# Designing a minibinder for the 3-keto-5-aminohexanoate cleavage protein

Target, from Alphaproteobacteria: MTTPSLPRLMIAPNGPRLSKLDHPALPISLDEIIATAQACHAEGADGLHLHLRSERGGHLLDTGLYREALAELHLKIPEIQIQITTESAGLYGPVHQMSVALGVGHKLVMVPLREMLVDNDDRAARAFYETCAERGIAIQHSLYEPSELDLLKELLPQKRFYSQSLQLLYVLGSHTGRVGNKSELSRFVIRASQLGMAPDWGVCSFGVNETRCLTIAHRAGGKLRVGFENNIRHRGGAIARDNADRVAEVIAHAMRQPFPA

Starting binder: MEADIRDILIFATLLLDQFVDDDVDLTDERREIFDDFLREKGYDDPDRRISFKEMRDLFREFYERYPDLFDDEEFEDFLDLLR

Here is the predicted structure of the unmutated complex.
Amino acid sequence: MTTPSLPRLMIAPNGPRLSKLDHPALPISLDEIIATAQACHAEGADGLHLHLRSERGGHLLDTGLYREALAELHLKIPEIQIQITTESAGLYGPVHQMSVALGVGHKLVMVPLREMLVDNDDRAARAFYETCAERGIAIQHSLYEPSELDLLKELLPQKRFYSQSLQLLYVLGSHTGRVGNKSELSRFVIRASQLGMAPDWGVCSFGVNETRCLTIAHRAGGKLRVGFENNIRHRGGAIARDNADRVAEVIAHAMRQPFPA
Amino acid sequence: MEADIRDILIFATLLLDQFVDDDVDLTDERREIFDDFLREKGYDDPDRRISFKEMRDLFREFYERYPDLFDDEEFEDFLDLLR
């Protein structure tokens, strides 16, 4: 089974934590997510990182709701590549996260590595990753520290760990207020090289340095994820009008001058 | 543990490419200087491979030739990542 490459520029329009009090243009309803994805695609985004929310704005991981959302998104925006989250956001355990990843029947799934490693028992995680591989489910492993690359090496067969189709997301900064920076990106990229890896890797960055970090990531050969899940501000500090406004800044500043071959 | 020209260029991006008060031209100038340095040293061969030790020595030689391009602490922090 052929694993599609990561999108060049994925929009992450809402995540699990912000509300319309944080930004009035934060999409919460599925209709708002669809309209946001359409606007971001028109600006140049080719992927959508999907988080569903309840009517009251809470994070939801529900197999049936994801199936319904995907059907509508595929109808309304057939040209965009959709990835679903399995992030816990402190509300779900790994058994439920794995159940959603396997049960939705979607081939592009993001899974936080650290949330799969519970209480020194990695047997369930290993079985889960093998089942995903058997079913052709492409996991993008989200990583929050460079040392998680070493952990991933212990969890995957060598053939998958060293594959160019291994998909990673390097998360810079944190939702608790640490602003992403170039040093964090350097640690991930250099560690992966030291391990002899050649992954299909992308970056997201919390806080006001998002465009700066994405610019450097793009020039270093990485794929980009931008959006209100991680940051609502432009590089100069002004609050962006909406997610499409963030996409436009990244296109204009980060992707205009690719790294020379 | 070996690297190639692609790794050198990526790591150069990690060292040299930054937004400095929105001035992309300063970053491009540093890259031109580094690219000329690489050509001088023979690192334009895509088949050439080097160790991480050789890479650290290459970046240190570049720093010693152009010390005014860098903050000393930032450069040493970068080298520490290359072990």
């Amino acid at each position: 089974m052929t694993t599609p490459s990561l999108p060049r520029l994925m929009i992450a329009p809402n995540g699990p934590r912000l509300s319309k009090l944080d930004h009035p243009a934060l999409p919460i309803s599925l209709d708002e997510i669809i309209a946001t994805a359409q606007a971001c695609h028109a600006e140049g985004a080719d992927g959508l990182h999907l988080h569903l929310r309840s009517e009251r704005g809470g994070h939801l991981l529900d197999t049936g709701l994801y199936r319904e959302a995907l059907a509508e998104l595929h109808l309304k925006i057939p040209e965009i590549q959709i990835q679903i989250t399995t992030e816990s956001a402190g509300l779900y355990g790994p058994v439920h996260q794995m159940s959603v990843a396997l049960g939705v029947g979607h081939k592009l799934v993001m899974v936080p590595l650290r949330e799969m490693l519970v209480d020194n028992d990695d047997r369930a995680a290993r079985a889960f990753y093998e089942t995903c591989a058997e079913r052709g489910i492409a996991i993008q492993h989200s990583l929050y520290e460079p040392s998680e690359l070493d952990l991933l090496k212990e969890l995957l067969p060598q053939k998958r760990f060293y594959s160019q189709s291994l998909q990673l997301l390097y998360v810079l900064g944190s939702h608790t207020g640490r602003v992403g920076n170039k040093s964090e990106l350097s640690r991930f990229v250099i560690r992966a090289s030291q391990l002899g890896m050649a992954p299909d890797w992308g970056v997201c960055s919390f806080g006001v340095n998002e465009t700066r970090c994405l610019t450097i990531a793009h020039r270093a050969g990485g794929k980009l994820r931008v959006g209100f899940e991680n940051n609502i501000r432009h590089r100069g500090g002004a609050i962006a009008r909406d997610n499409a406004d963030r996409v436009a800044e990244v296109i204009a500043h980060a992707m205009r001058q690719p790294f020379p071959a | 543990m070996e690297a190639d020209i692609r790794d050198i260029l990526i790591f150069a991006t990690l060292l040299l490419d930054q937004f400095v008060d929105d001035d992309v031209d300063l970053t491009d100038e540093r890259r031109e200087i580094f690219d000329d340095f690489l050509r001088e040293k023979g690192y334009d061969d895509p088949d050439r491979r080097i160790s991480f030790k050789e890479m650290r020595d290459l970046f240190r030689e570049f720093y010693e030739r152009y010390p005014d391009l860098f903050d000393d602490e930032e450069f040493e922090d970068f080298l520490d990542l290359l072990r």

All structures and outcomes here are computed predictions, and none has been confirmed by experiment.

## 1. T13Y+L15F

In the binder's first helix, T13 rests against target R219 and L15 makes a backbone hydrogen bond with target K182. True or false: T13Y+L15F strengthens predicted binding.

Result: False; predicted binding gets weaker, and the starting binder remains the parent sequence. Y13 keeps R219 and reaches target F259 and P260, but F15 loses the bond to K182, which now pairs with binder Q18. The larger rings may shift the helix unfavorably.

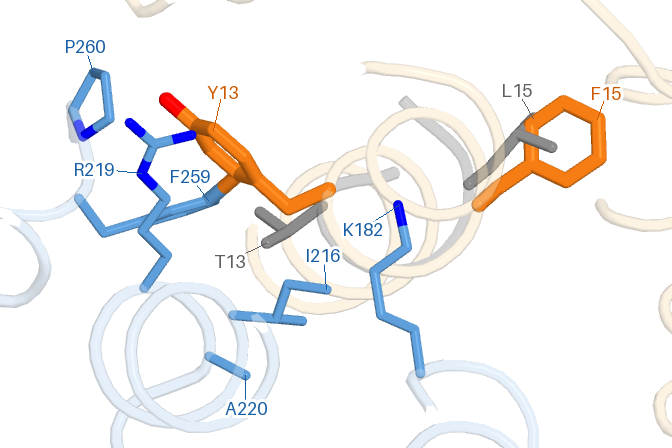
T13Y+L15F near target K182, R219, F259 and P260, with old side chains gray, new ones orange and target residues blue. Here and below, any dashes link polar atoms that lie close in one sampled model; only those that persist from model to model count as bonds in the text.

## 2. D4S+L9K

Neither D4, in the binder's short opening strand, nor L9, in helix 1, has a steady target contact. Should we expect D4S+L9K to boost binding?

Result: Yes, a large boost is predicted, and this variant becomes the parent sequence. Neither new residue engages the target, and binder F52 loses target S193, so contacts do not explain the gain. The acidic binder's reduced negative charge may help indirectly.

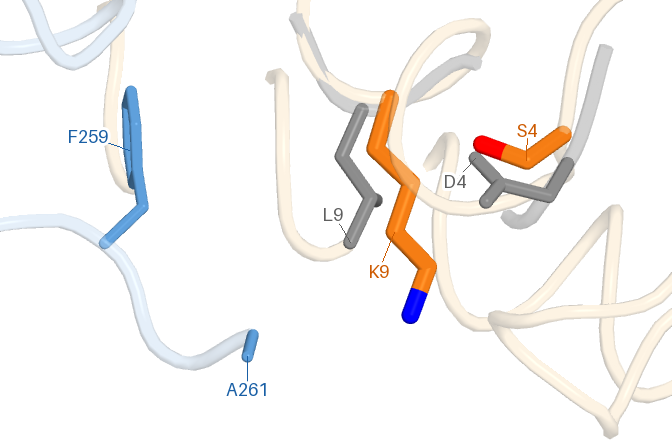
D4S+L9K with target F259 and A261.

## 3. F11H+F52M

Binder F11, in helix 1, lies against target I190 and S193, while F52, in helix 3, meets target Q194. Is this binder improved by F11H+F52M?

Result: It appears not; predicted binding worsens, so the parent sequence stays. H11 keeps I190 and forms a hydrogen bond with S193, and M52 still meets Q194. The new bond may be poor compensation for giving up broad, nonpolar rings.

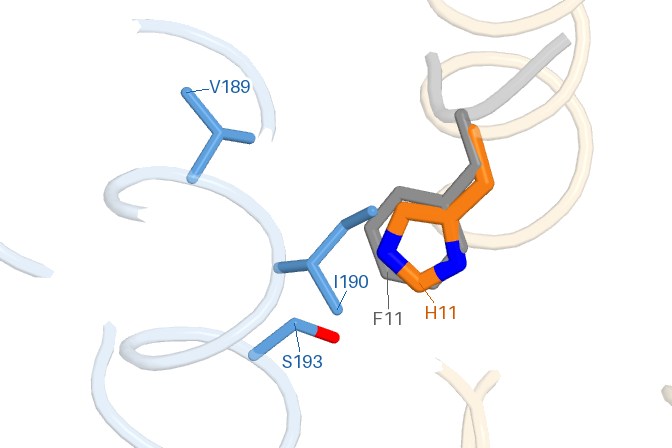
F11H beside target V189, I190 and S193.

## 4. D25E+R31M

In binder helix 2, D25 forms a salt bridge with target R256, and R31 has no lasting contact. Does D25E+R31M weaken or strengthen the modelled association?

Result: It does neither, and the parent sequence is kept. Neither new residue holds the target, and binder T13 slips off target R219. The lost bridge seems dispensable, perhaps because exposed ion pairs compete with water.

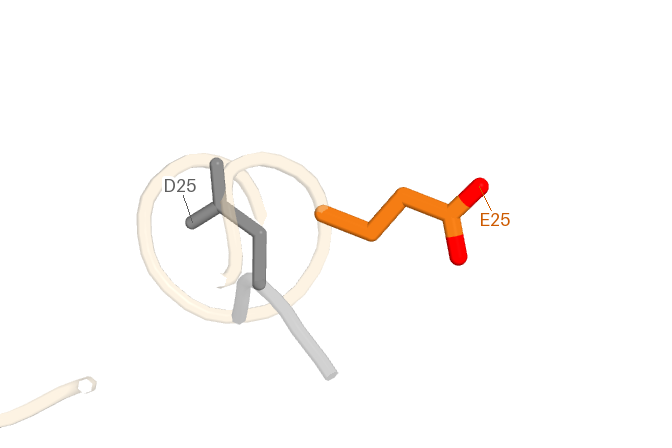
D25E, with the old binder laid onto the new pose and no target residue close enough to draw.

## 5. F11Q+F78I

Binder F11 covers target I190 and S193, and F78, in helix 4, also presses on I190. Is F11Q+F78I predicted to bind less or more avidly than the parent sequence?

Result: Far less avidly in the model, and the variant is dropped. No reliable bound arrangement emerges. Both substitutions remove a ring from around I190, which plausibly dismantles a hydrophobic cluster, though their separate effects are unknown.

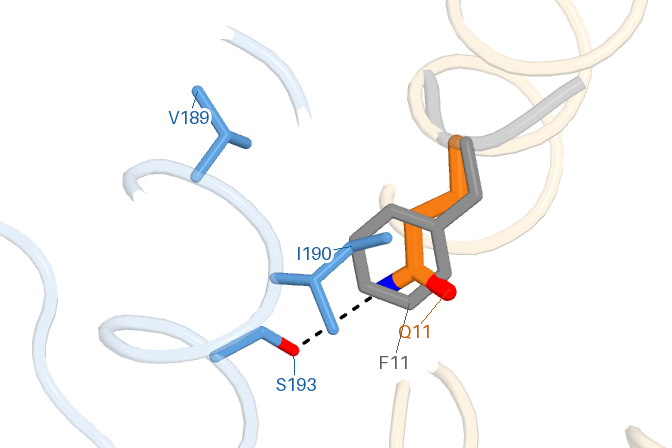
F11Q with target V189, I190 and S193.

## 6. E2D+F52V

Binder E2, in the opening strand, grazes target S193, and F52 leans on target Q194. Is E2D+F52V neutral as far as predicted binding goes?

Result: No, it is predicted to be detrimental, so the parent sequence stands. Both positions lose their contacts, although binder D17 picks up target K182. The shorter side chains probably cannot span the gap to the target.

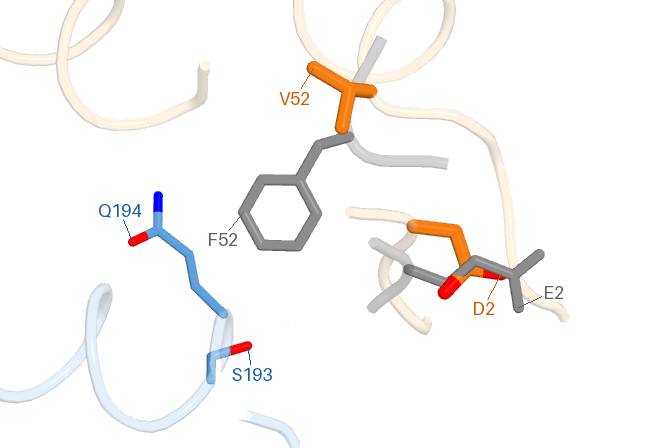
E2D+F52V near target S193 and Q194.

## 7. K9P+Q18D

In binder helix 1, K9 makes no steady contact and Q18 only brushes target K182. True or false: K9P+Q18D strengthens predicted binding.

Result: False; predicted binding weakens, and neither substitution is kept. D18 does not pair with K182 despite its opposite charge, and P9 stays off the target. Contacts shuffle nearby, with binder F19 gaining target T215 and I216 while D17 loses I216. Proline lacks a backbone NH and may distort the helix.

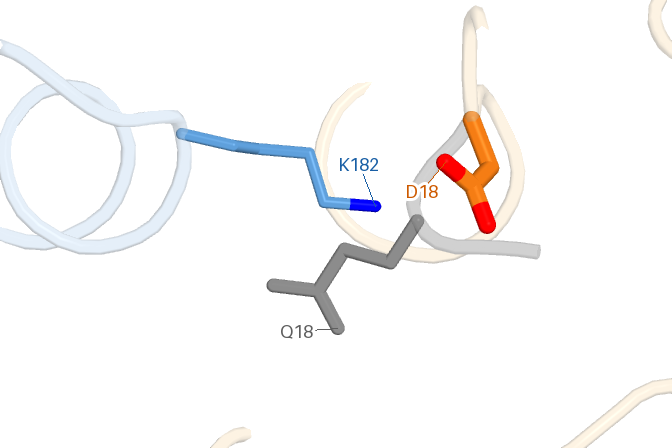
Q18D beside target K182.

## 8. F11Y+L81Y

Binder F11 sits on target I190 and S193. L81, in helix 4, touches target R187 and I190 and makes a backbone hydrogen bond with Q194. Should we expect F11Y+L81Y to boost binding?

Result: No, expect a decline, leaving the parent sequence in place. Both tyrosines retain those contacts and Y11 adds a hydrogen bond to S193, but binder R83 loses its backbone bond to Q194. Extra bulk and polarity may fit poorly around I190.

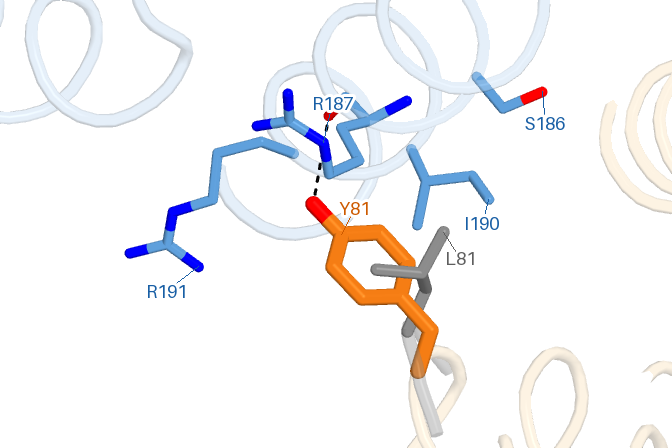
L81Y among target S186, R187, I190 and R191.

## 9. K9V+I10F

In binder helix 1, K9 is clear of the target, while I10 nestles against target A220. Is this binder improved by K9V+I10F?

Result: It appears not; predicted binding worsens sharply, and the variant is set aside. V9 makes no steady contact, and F10 only skims A220. The ring may not fit where isoleucine does. Valine also removes the lysine that arrives with the large gain in variant 2, so either substitution could be responsible.

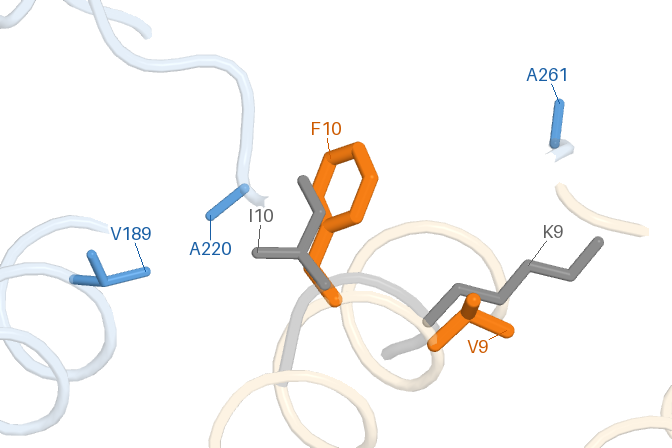
K9V+I10F near target V189, A220 and A261.

## 10. M1F+D28L

The binder's terminal M1 touches target Q194. D28, in helix 2, forms a salt bridge with target R219 and rests on F259. Does M1F+D28L weaken or strengthen the modelled association?

Result: It weakens it in the model, so the parent sequence is unchanged. F1 keeps Q194 and L28 keeps F259, but leucine cannot pair with R219. That loss is a likely cost, even with a new bridge between binder D21 and target R212.

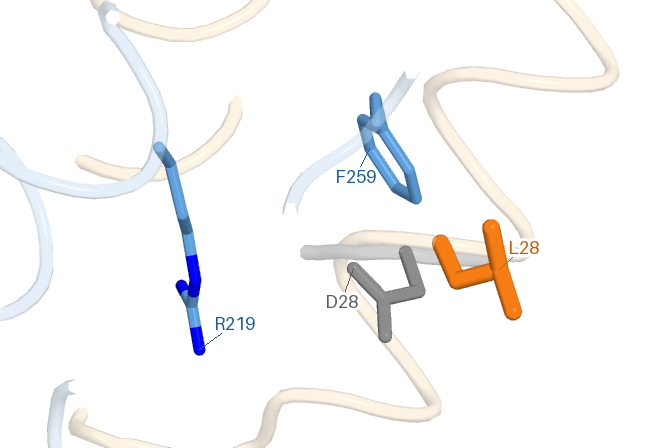
D28L with target R219 and F259.

## 11. D7Q+T13I

In binder helix 1, D7 lightly touches target S193 and T13 lies against target R219. Is D7Q+T13I predicted to bind less or more avidly than the parent sequence?

Result: Less avidly in the model, and it is not carried forward. Both positions keep their partners, so local contacts explain little. Farther away, binder F78 loses target I190, suggesting a shift that loosens the hydrophobic cluster.

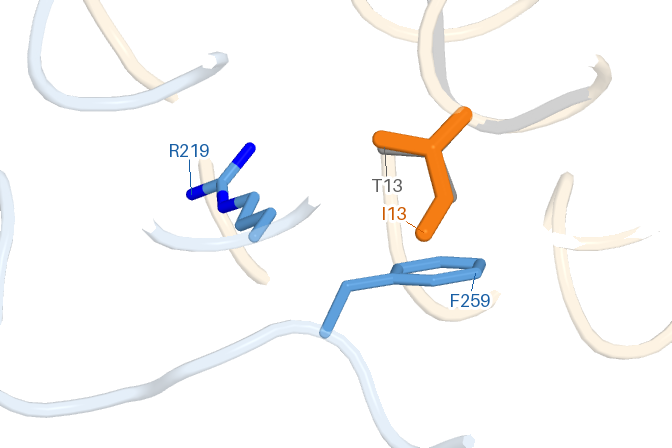
T13I beside target R219 and F259.

## 12. E2L+L14K

Binder E2 is just within reach of target S193, while L14, in helix 1, fits against target L185, S186 and V189. Is E2L+L14K neutral for predicted binding?

Result: No, it is predicted to be highly detrimental, and the parent sequence is retained. The model cannot place this variant with confidence. Putting a charge into the largely nonpolar site of L14 is the likelier cause, though E2L may contribute.

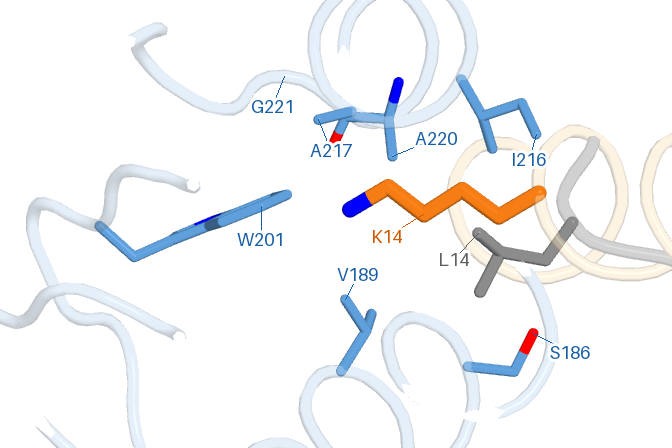
L14K laid onto the earlier design's pose, among target S186, V189, W201, I216, A220 and their neighbors.

## 13. F52N+L81F

Binder F52 contacts target Q194. L81 bonds to Q194 through the backbone and lies against target R187 and I190. True or false: F52N+L81F strengthens predicted binding.

Result: False; predicted binding falls, so the parent sequence continues. F81 preserves the leucine's contacts, but N52 loses Q194, and new contacts from binder D17 and V20 to target K182 do not rescue the variant. Like valine, asparagine is probably too short for position 52.

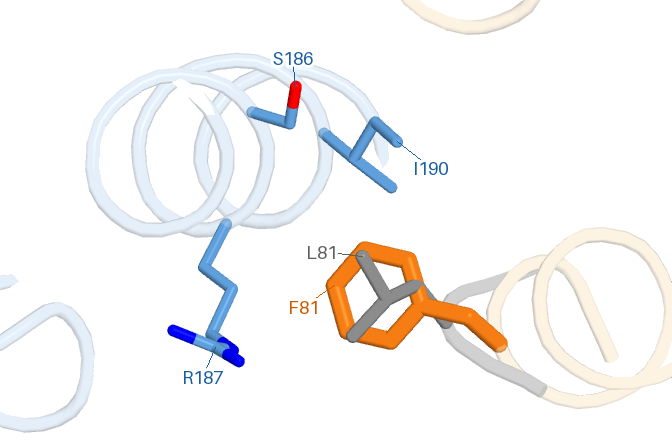
L81F against target S186, R187 and I190.

## 14. M1G+L14W

Binder M1 rests on target Q194, and L14 sits against target L185, S186 and V189. Should we expect M1G+L14W to boost binding?

Result: No, expect a steep decline; the variant is discarded. No dependable pose is found. Tryptophan is hydrophobic but much bulkier than leucine, so the site may be selective for size as well as polarity. Losing the M1 side chain could add to the cost.

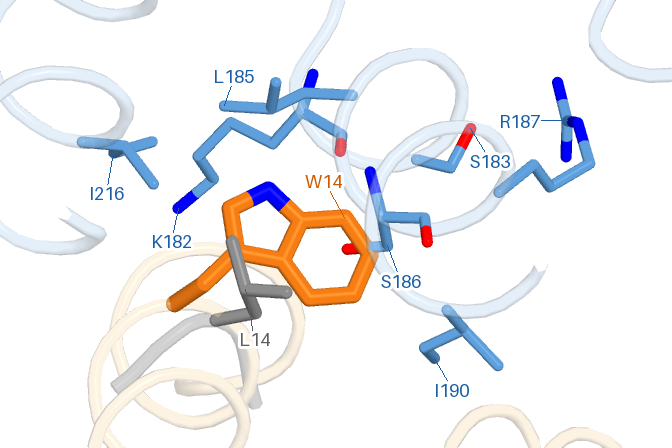
L14W laid onto the earlier design's pose, near target K182, L185, S186, I190 and I216.

## 15. Q18L+T27A

Binder Q18, in helix 1, makes glancing contact with target K182, and T27, in helix 2, touches target R219 and F259. Is this binder improved by Q18L+T27A?

Result: It appears so; predicted binding improves, and this variant becomes the parent sequence. L18 settles against K182, while A27 only grazes R219. Binder D21 gains a backbone hydrogen bond to K182 and a salt bridge with target R212. Leucine may suit the lysine's hydrocarbon stem, which aspartate would not, though alanine could also help by favoring a helix.

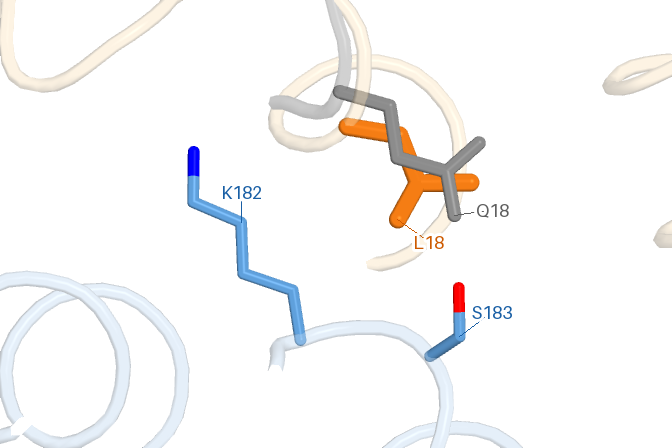
Q18L beside target K182 and S183.

## 16. M55I+D71E

Binder M55, in helix 3, and D71, in a loop, both lack steady target contacts. Does M55I+D71E weaken or strengthen the modelled association?

Result: It strengthens it in the model, and both substitutions are carried forward. Neither new residue engages the target, but binder D7 gains a hydrogen bond to target S193. The benefit is presumably indirect, perhaps through the binder's own packing.

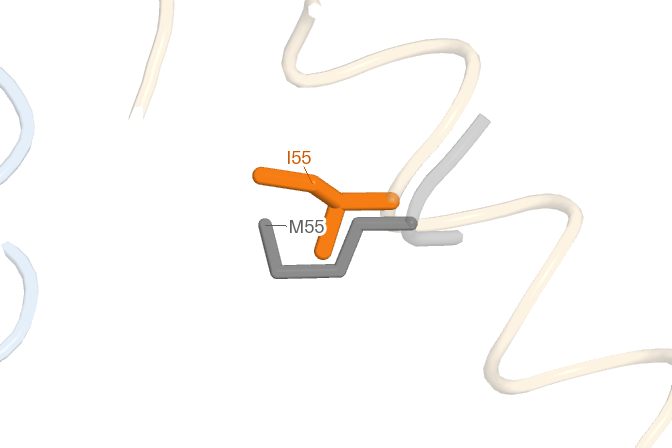
M55I, with no target residue close enough to draw.

## The resulting binder

The best design is variant 16, carrying D4S+L9K+Q18L+T27A+M55I+D71E. It has a confidently modelled interface and is predicted to bind far better than the starting binder.

Final sequence: MEASIRDIKIFATLLLDLFVDDDVDLADERREIFDDFLREKGYDDPDRRISFKEIRDLFREFYERYPDLFEDEEFEDFLDLLR

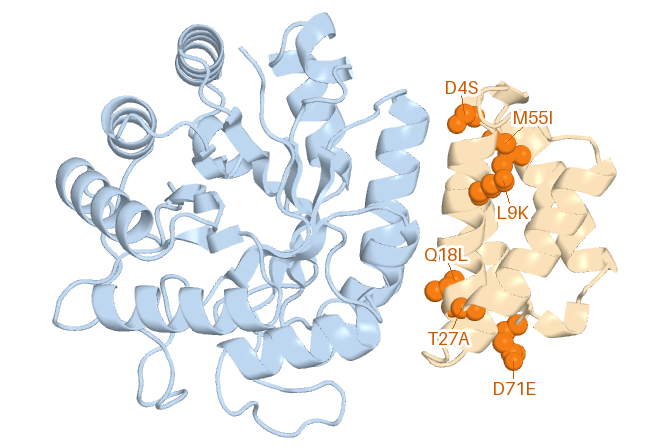
The final complex, with the target pale blue, the binder pale orange and side chains that differ from the start as orange spheres.

## What this target wants from a binder

The predictions favor a well-fitted hydrophobic center: binder L14 against target L185, S186 and V189; F11, F78, L81 and L82 around target I190; and I10 against target A220. Binder F52 and M1 reach target Q194, with the full phenylalanine ring apparently preferred at 52. Leucine at 18 suits target K182, and a small threonine at 13 fits beside target R219.

Around this center, the predictions favor acidic side chains facing the target's arginines: D17 and D28 at R219, D22 at R212 and R235, and D25 and D28 at R256. The D25 bridge looks the more expendable of those tested. Positions away from the interface also deserve attention, since S4 with K9 and I55 with E71 improve predicted binding without steady contacts.

The predictions disfavor charge or bulk at 14, polar replacements at 11, larger rings at 10 and 81, short side chains at 52, losing the acid at 28, and proline or valine at 9. Every substitution is tested in a pair, so these preferences remain inferences, and an added hydrogen bond or contact does not guarantee better predicted binding.